# Fitting a nanobody to a bacterial UmuC domain-containing protein

The surface this nanobody covers on its target, a bacterial UmuC domain-containing protein, spans helices, strands and loops. The helices present aromatic side chains, while the neighbouring strands and loops add hydrophobic residues, acidic groups and backbone atoms available for hydrogen bonding.

Target sequence: MFALFDCNCFYISCERVFNPSLEGKPVVVLSNNDGCIVARSPEAKALGIPMGAPYHKYKQQLQNAGAIALSSNYELYGDLSHRFYDVLFASVPEVEIYSIDECFLDLSGFAHLGTDGMMGFCSELREKILKWTGIPTGVGIASTNRQFRTIALRR

Starting nanobody: DVQLVESGGGLVQPGGSLRLSCAYSGSIRGIFAMDWYRQAPGKERELVAGILLGSRSYADSTNYADSVKGRFTISRDSAKNTVYLQMNSLKPEDTAVYYCNAKLYPGRRRYDYWGQGTQVTVSS

Modelled complex:
């Protein structure tokens, strides 16, 4: 039994930790290199704003929608990634890191709890991550490597 | 283990340009950041530029020391497992050994891996 954890809109979620007024708004994060969009909130994605697009091409559309554009904050994103993984390493014996915000947890040591018990554990773990880091996460659980059930809670 | 190999250093005149490359290989799964540091003689090693490795859900995020902003650009070619540092408008104070660094979690602890370094000398 495996769980896949990922952070919802990671860069945006990091920015929202320290600026809750960004919640519910279209938000984009811009490259410090060329001002191209490197992350989009779901609200910005719904406006049709493409990943990698030059901000100046979409500036008017974003401003008309009340959107917020932020310069990327490498130190913040790296720090919160580290804190996210610290919570996981403290809670689960086997964490397999895939990226800055994605990992697999081996739940075989929890198999005796049944599917409902493992879902409850993952839900508690998601709540702990949110409490300690402010980062909302998604989780998918599978009894085999081909099945996942996603638990996505915004609180 | 992660192996990092820097190249592209050399001697250049003030105002000139160089492009440094860092090829990374080995157990590279889990690398989440690649950075360039530099160390001038008698000085502490300092961060020059860094790049957080993005995914299909978001792109790379970059960072720069104030002394190099607008002159240096960090970038990545994921197909070649290579990070680049484009250095323009070079100054004598940029003279240093430049080191590539990779950050990852191979287990319960974060590890930094380092390259051998490449010398950059800005003449006069």
């Amino acid at each position: 039994m495996f769980a896949l954890f990922d952070c919802n809109c990671f860069y945006i979620s990091c920015e929202r930790v320290f600026n809750p007024s960004l919640e519910g708004k279209p938000v984009v994060v811009l490259s410090n290199n060329d001002g191209c969009i490197v992350a989009r909130s779901p609200e910005a994605k719904a406006l049709g704003i493409p990943m990698g697009a030059p901000y100046h091409k979409y500036k008017q559309q974003l401003q008309n929608a009340g959107a917020i554009a932020l310069s990327s904050n490498y130190e913040l994103y790296g720090d919160l990634s580290h804190r996210f993984y610290d919570v996981l390493f403290a809670s689960v014996p086997e964490v397999e890191i895939y990226s800055i915000d994605e990992c697999f947890l081996d739940l075989s040591g929890f198999a005796h709890l049944g599917t409902d018990g493992m879902m409850g554990f993952c839900s508690e773990l998601r709540e702990k991550i949110l409490k300690w880091t402010g980062i909302p996460t998604g989780v998918g659980i599978a009894s085999t490597n081909r099945q996942f059930r996603t638990i996505a809670l915004r609180r | 283990d992660v192996q990092l190999v820097e190249s592209g250093g050399g001697l250049v005149q003030p105002g000139g340009s160089l492009r440094l490359s860092c090829a990374y290989s080995g157990s590279i799964r889990g690398i989440f950041a690649m950075d360039w540091y530099r160390q001038a003689p008698g000085k502490e090693r300092e961060l020059v530029a860094g790049i957080l490795l993005g995914s299909r859900s978001y792109a790379d995020s970059t960072n720069y020391a104030d002394s190099v902003k607008g002159r240096f650009t960090i970038s990545r070619d994921s197909a070649k497992n290579t990070v680049y540092l484009q250095m323009n408008s070079l100054k004598p104070e940029d003279t240093a050994v430049y080191y590539c660094n990779a950050k990852l979690y191979p287990g319960r602890r974060r590890y930094d891996y380092w390259g051998q370094g490449t010398q950059v000398t800005v003449s006069s």

All structures and effects on binding here are computed predictions, not measurements. Residues are numbered sequentially along each chain rather than by an antibody scheme. Each round makes one swap in the parent, the best design so far, and is judged against it.

## Round 1: L52->M

Briefly, what does L52->M do to binding?

Prediction: It impairs it. The binder's L52, in CDR2, rests against target Y74, Y77 and I100. Methionine is also hydrophobic but longer and more flexible, so it may fit this patch less snugly. The variant cannot be placed reliably on the target, leaving its contacts unknown. Leucine stays.

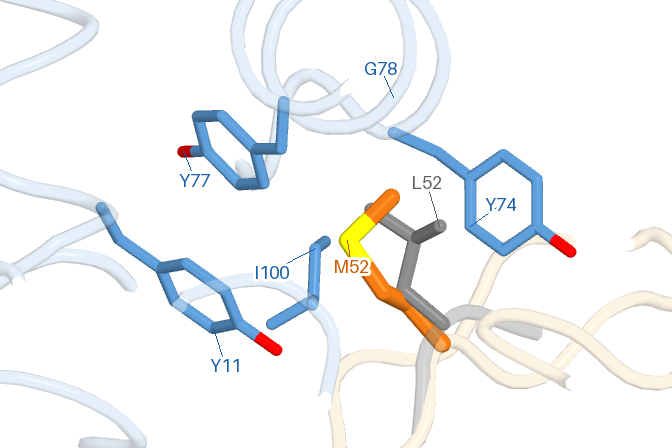
L52->M, with the old side chain in gray, the new one in orange, and target Y11, Y74, Y77, G78 and I100 in blue. Dashes in these pictures mark polar contacts in a single prediction; some don't hold up in repeat predictions, and the text doesn't count them.

## Round 2: F32->V

After F32->V, does the binder attach better than before?

Prediction: No, it attaches less well. In the parent, F32 of CDR1 leans on target I100. Valine keeps the nonpolar character but lacks the ring's reach, a plausible cost, although the variant's position is too uncertain to confirm it. The swap is dropped.

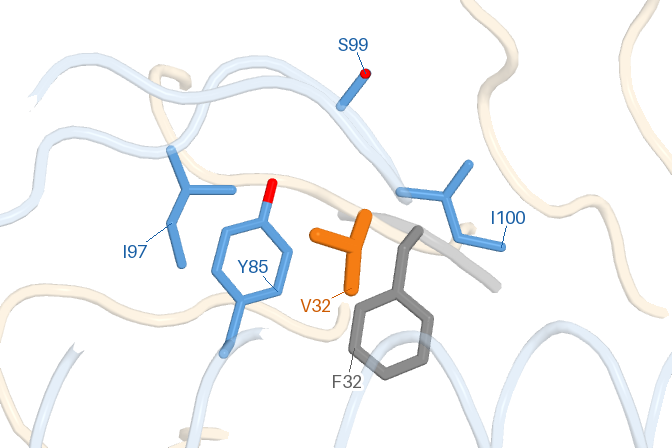
F32->V beside target Y85, I97, S99 and I100.

## Round 3: R108->G

Can I order R108->G without worrying about losing binding?

Prediction: No, binding likely drops. The binder's R108, in CDR3, lies against target F89 and hydrogen-bonds to its backbone. No dependable complex emerges, but glycine has no side chain for either job and may also loosen the loop. The parent stands.

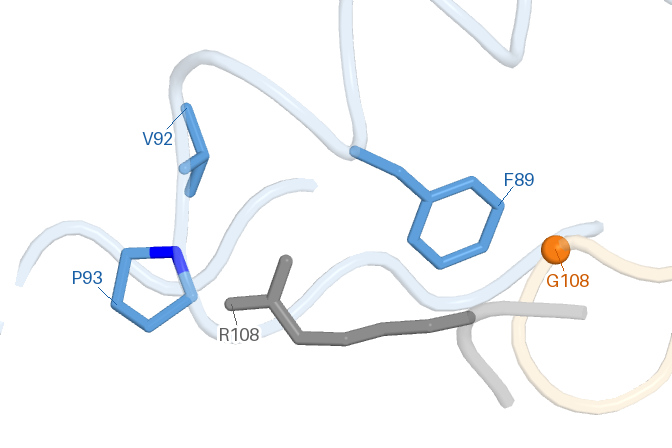
R108->G near target F89, V92 and P93.

## Round 4: L52->F

In short, how does L52->F affect binding?

Prediction: It weakens it. An aromatic ring might seem suited to target Y74, Y77 and I100, but phenylalanine is bulkier and flatter than leucine and may not fit the same space. Where it would settle is unresolved, and leucine is kept.

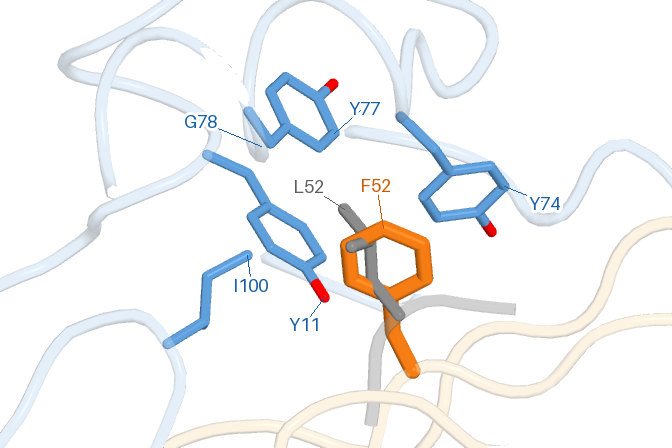
L52->F among target Y11, Y74, Y77, G78 and I100.

## Round 5: L52->N

Could you say whether L52->N helps the binder attach?

Prediction: No, it attaches far less well. Asparagine is close to leucine in shape but polar. Burying its amide against target Y74, Y77 and I100 would probably cost hydrogen bonds to water with little in return, though no trustworthy structure shows this. The swap is discarded.

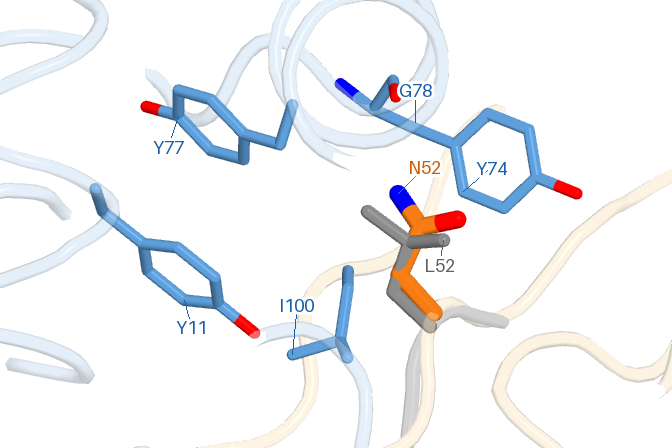
L52->N laid onto the parent's pose, with target Y11, Y74, Y77, G78 and I100.

## Round 6: G50->I

Can I make G50->I without risking binding?

Prediction: No, binding likely drops sharply. The binder's G50, in CDR2, only grazes target Y74. Isoleucine adds branched bulk where there may be no room, perhaps crowding that tyrosine or the binder's own residues. The variant's placement is uncertain, and glycine remains.

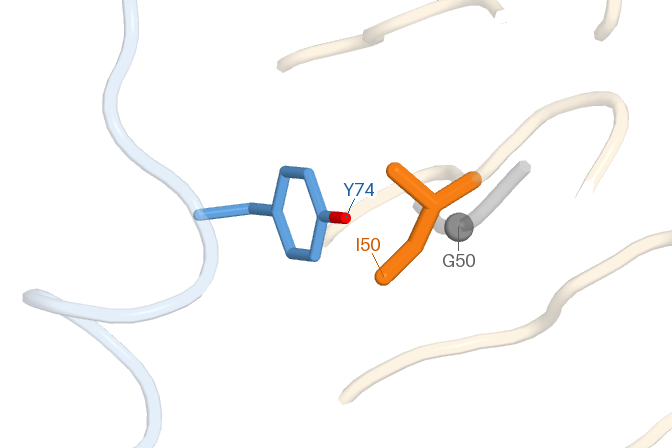
G50->I next to target Y74.

## Round 7: R29->K

What is the effect of R29->K on binding?

Prediction: It impairs it. The binder's R29, in CDR1, lies against target E96 and forms a salt bridge with it. Lysine keeps the positive charge, so arginine's reach or broad, flat tip may matter. Lysine's own contacts cannot be established, and the parent is unchanged.

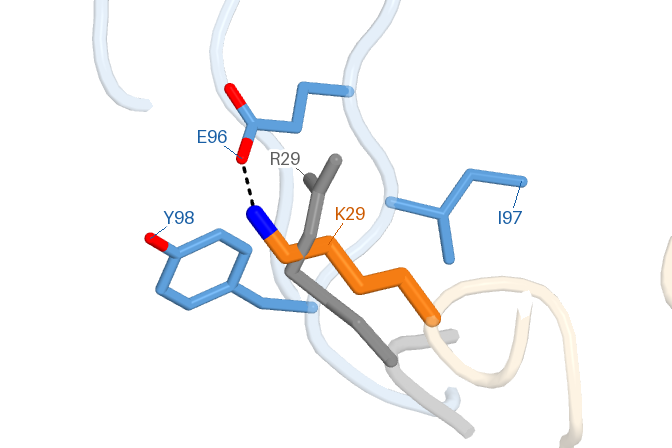
R29->K beside target E96, I97 and Y98.

## Round 8: G50->R

Does the binder hold the target better after G50->R?

Prediction: No, it holds less well. Arginine puts a long, charged chain where glycine just brushes target Y74. No reliable arrangement emerges, but setbacks with both isoleucine and arginine suggest that space is limited here. Glycine is retained.

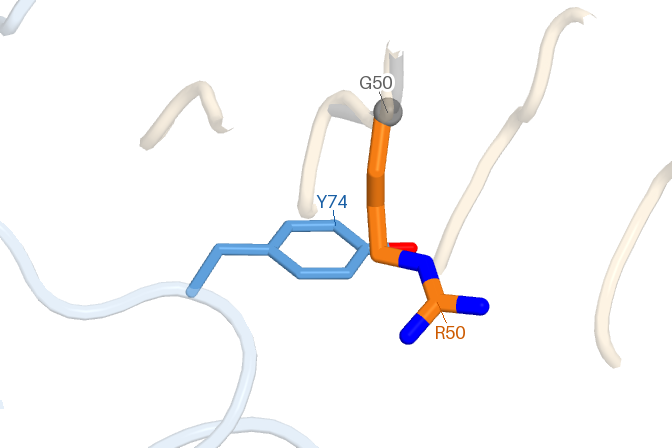
R replacing G in G50->R, laid onto the parent's pose beside target Y74.

## Round 9: R29->H

Can I order R29->H and count on keeping binding?

Prediction: No, binding likely falls. Histidine is shorter than arginine and mostly uncharged, so it probably cannot engage target E96 in the same way. This is an inference, since the variant's contacts are unresolved. The starting design remains the parent.

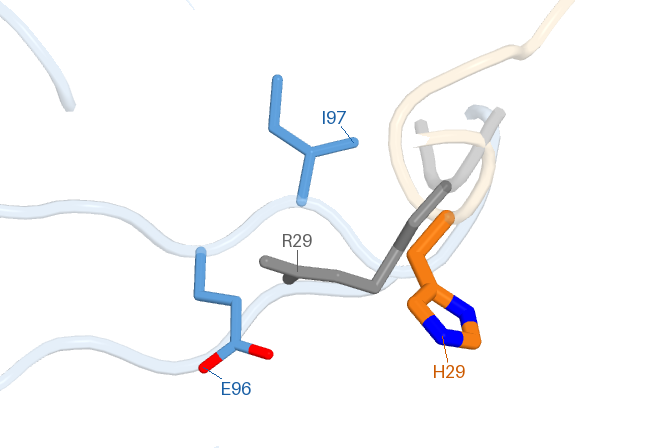
R29->H near target E96 and I97.

## Round 10: L52->V

Briefly, what does L52->V mean for binding?

Prediction: It impairs it greatly. Valine is hydrophobic but shorter than leucine and branched nearer the backbone, so it may leave a gap against target Y74, Y77 and I100. The modelled complex is too doubtful to check that. Leucine stays.

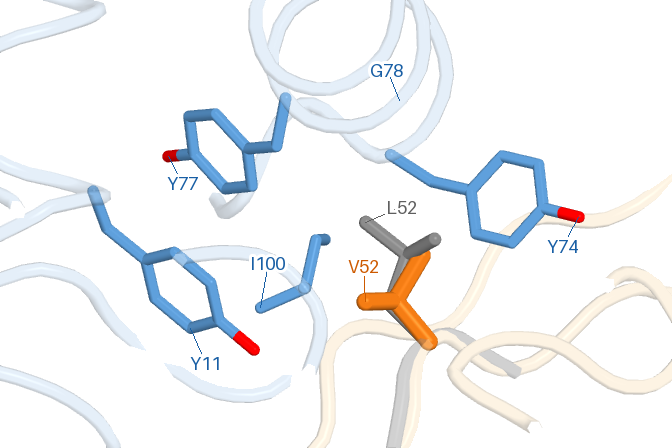
L52->V laid onto the parent's pose, among target Y11, Y74, Y77, G78 and I100.

## Round 11: Y58->Q

After Y58->Q, does the binder attach better than before?

Prediction: Yes, it attaches far better. The binder's Y58, in CDR2, sits against target F10, Y11 and A39 and hydrogen-bonds to target D101. Glutamine preserves all of this and adds a hydrogen bond to the backbone of target F10. Elsewhere, binder S55 gains a hydrogen bond to target D101, while binder F32 leaves target I100.

A slim amide that can both donate and accept hydrogen bonds probably suits this partly polar site better than a large ring. This variant becomes the parent.

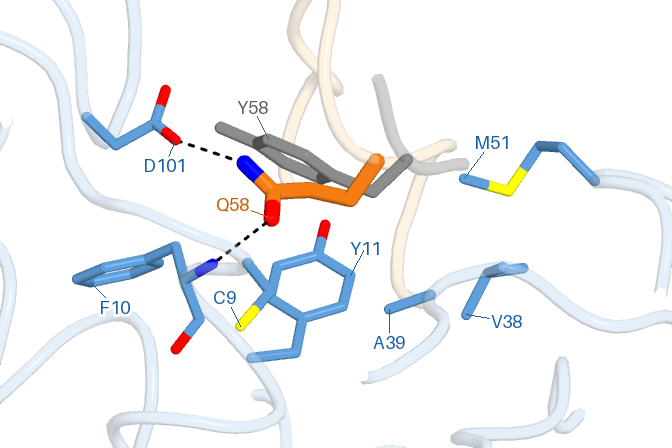
Y58->Q with target C9, F10, Y11, V38, A39, M51 and D101.

## Round 12: S57->D

Can I order S57->D without worrying about losing binding?

Prediction: Yes, binding should hold steady. The binder's S57, in CDR2, only skims target C7, M51 and D101, whereas aspartate hydrogen-bonds to the backbone of target C9. Binder F32 regains target I100 and binder A33 meets target Y74, but binder R56 loses its salt bridge to target E102. The gains and the loss may cancel, and the swap is not carried forward.

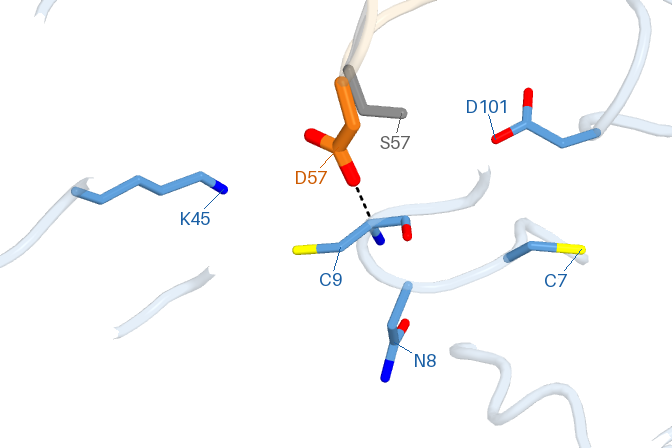
S57->D near target C7, N8, C9, K45 and D101.

## Round 13: L52->M

With Q58 now in the binder, what does L52->M do to binding?

Prediction: It impairs it greatly. Leucine here touches target Y74, Y77, G78 and I100, and methionine trades G78 for target Y11. Binder S61 loses its backbone hydrogen bond to target Y11 and its contact with target Y77, and binder Y105 parts from target Y85.

Binder F32 and Y64 gain contacts with target I100 and N33 respectively, and binder S57 hydrogen-bonds to the backbone of target C7, but these apparently do not compensate. The longer chain may disturb the fit around the target's tyrosines. The parent keeps leucine.

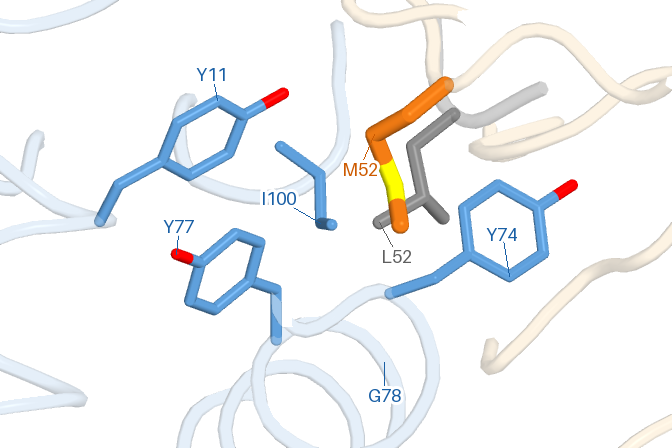
L52->M amid target Y11, Y74, Y77, G78 and I100.

## Round 14: S57->L

Could you say whether S57->L helps the binder attach?

Prediction: No, it attaches far less well. Leucine replaces serine's glancing contacts by resting on target N8, and binder Y64 settles against target N33. Binder R108, however, loses its hydrogen bond to the backbone of target F89. These changes hardly explain so large a fall, though tolerance of aspartate suggests the site prefers small polar residues. Serine stays.

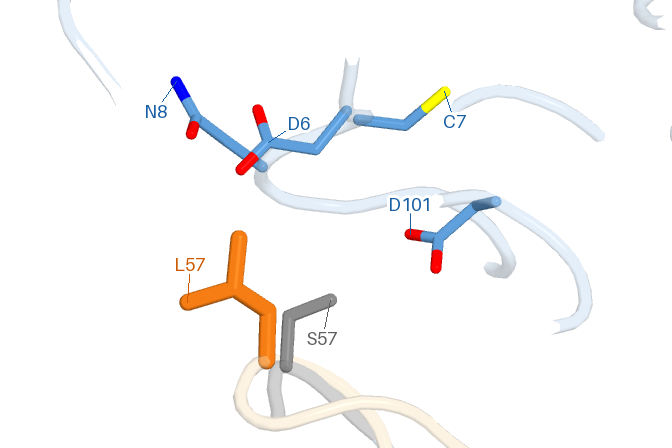
S57->L beside target D6, C7, N8 and D101.

## Round 15: L52->E

Can I make L52->E without risking binding?

Prediction: No, binding likely drops steeply. Glutamate brings a negative charge to where leucine nestles against target Y74, Y77, G78 and I100. Its contacts cannot be assigned with confidence, but burying a charge in this largely nonpolar patch is probably costly. The parent stands.

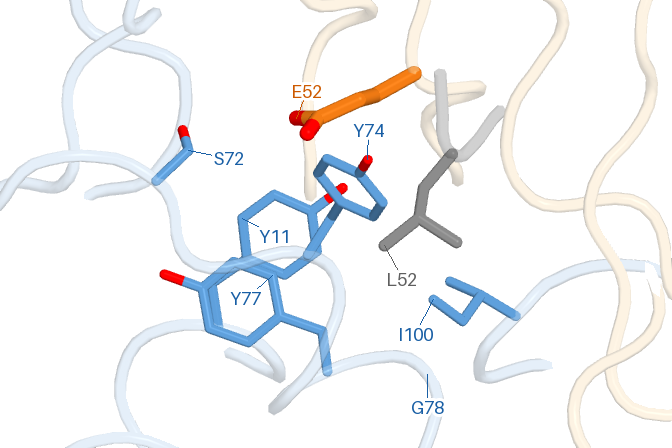
L52->E with target Y11, S72, Y74, Y77, G78 and I100.

## Round 16: Y105->N

In short, how does Y105->N affect binding?

Prediction: It weakens it. The binder's Y105, in CDR3, spreads across target H82, Y85, F89 and I97 and hydrogen-bonds to that histidine. Asparagine keeps the histidine interactions and adds a hydrogen bond to the backbone of target S81, but gives up the rest. Binder S61 also loses its hold on target Y77 and its backbone bond to target Y11, and binder R108 loses its bond to the backbone of target F89.

New contacts link binder F32, Y64 and R110 to target I100, N33 and G78 respectively, yet they seem not to replace the ring's broad coverage. Tyrosine is kept.

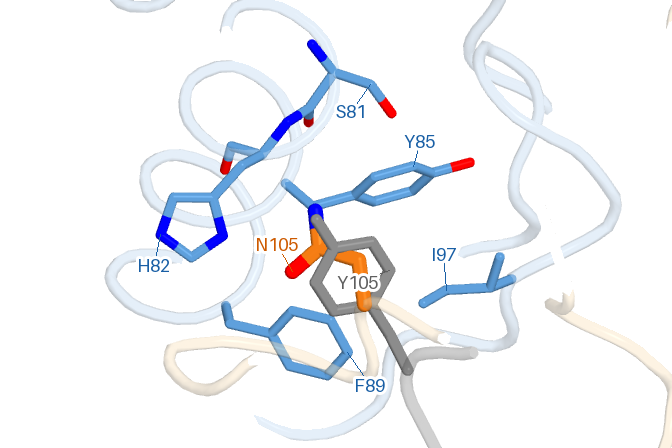
Y105->N among target S81, H82, Y85, F89 and I97.

## Round 17: G30->P

Does the binder hold the target better after G30->P?

Prediction: Yes, it holds better. The binder's G30, in CDR1, scarcely reaches target I97, while proline presses against both I97 and Y98. Binder A33 now touches target Y74, and binder S61 hydrogen-bonds to that tyrosine's backbone while losing its own backbone bond to target Y11. Binder R29 gives up its contact with target Y98 and its salt bridge to target E96, so that bridge appears dispensable here.

Proline probably helps by adding nonpolar surface and stiffening the loop. The swap joins Q58 in the parent.

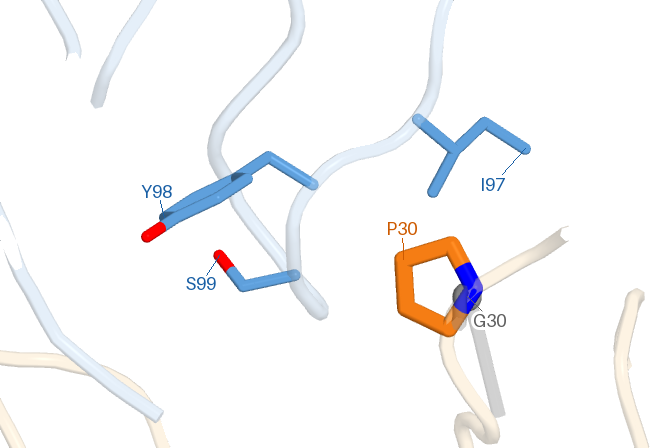
G30->P beside target I97, Y98 and S99.

## Round 18: D112->N

Can I order D112->N and count on keeping binding?

Prediction: Yes, binding should improve. Neither residue at this CDR3 position touches the target consistently, and the only contact change is a lost hydrogen bond from binder S57 to the backbone of target N8. The contacts do not explain the gain, though removing a negative charge might alter the loop's shape or electrostatics. The swap is carried forward.

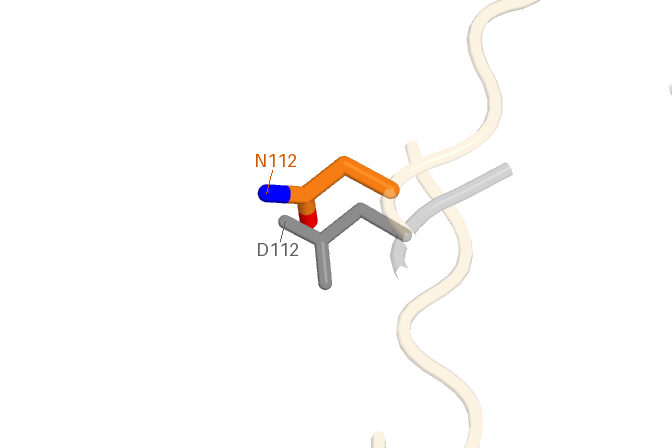
D112->N, with no target residue close enough to be drawn.

## What does this target want from a binder?

The best design combines Y58->Q, G30->P and D112->N. It is predicted to bind far better than the starting nanobody, and its interface is modelled with confidence.

Final nanobody: DVQLVESGGGLVQPGGSLRLSCAYSGSIRPIFAMDWYRQAPGKERELVAGILLGSRSQADSTNYADSVKGRFTISRDSAKNTVYLQMNSLKPEDTAVYYCNAKLYPGRRRYNYWGQGTQVTVSS

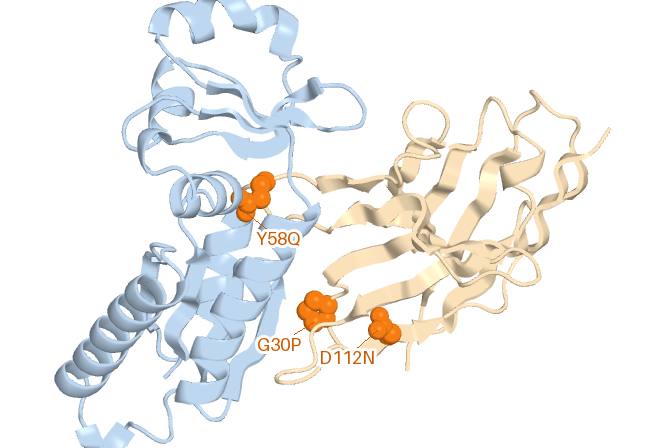
The whole final complex, with the target in pale blue, the binder in pale orange and the side chains that differ from the start as orange spheres.

The predictions favor a closely fitted CDR2. Leucine at binder position 52 covers target Y74, Y77, G78 and I100 and outperforms every replacement tried. Glutamine at 58 hydrogen-bonds to target D101 and the backbone of target F10 and Y11, while binder S55 and R56 engage target D101 and E102. The binder's framework stretch from S61 to Y64 also contacts the target, notably at N33 and Y74, but no swap tests it.

In the binder's other loops, the predictions favor proline at 30 against target I97 and Y98, phenylalanine at 32, which ends up against target G78 and H82, and tyrosine at 105 against target Y85 and I97. Neutral asparagine is preferred at 112. Arginines at 29 and 108 fare better than the alternatives tried, although neither is among the final interface contacts.

In the binder, the predictions argue against bulk at 50, leucine in place of a small polar residue at 57, and trimming the rings at 32 and 105. At 52, they disfavor polar or charged side chains and even hydrophobic ones of a different shape.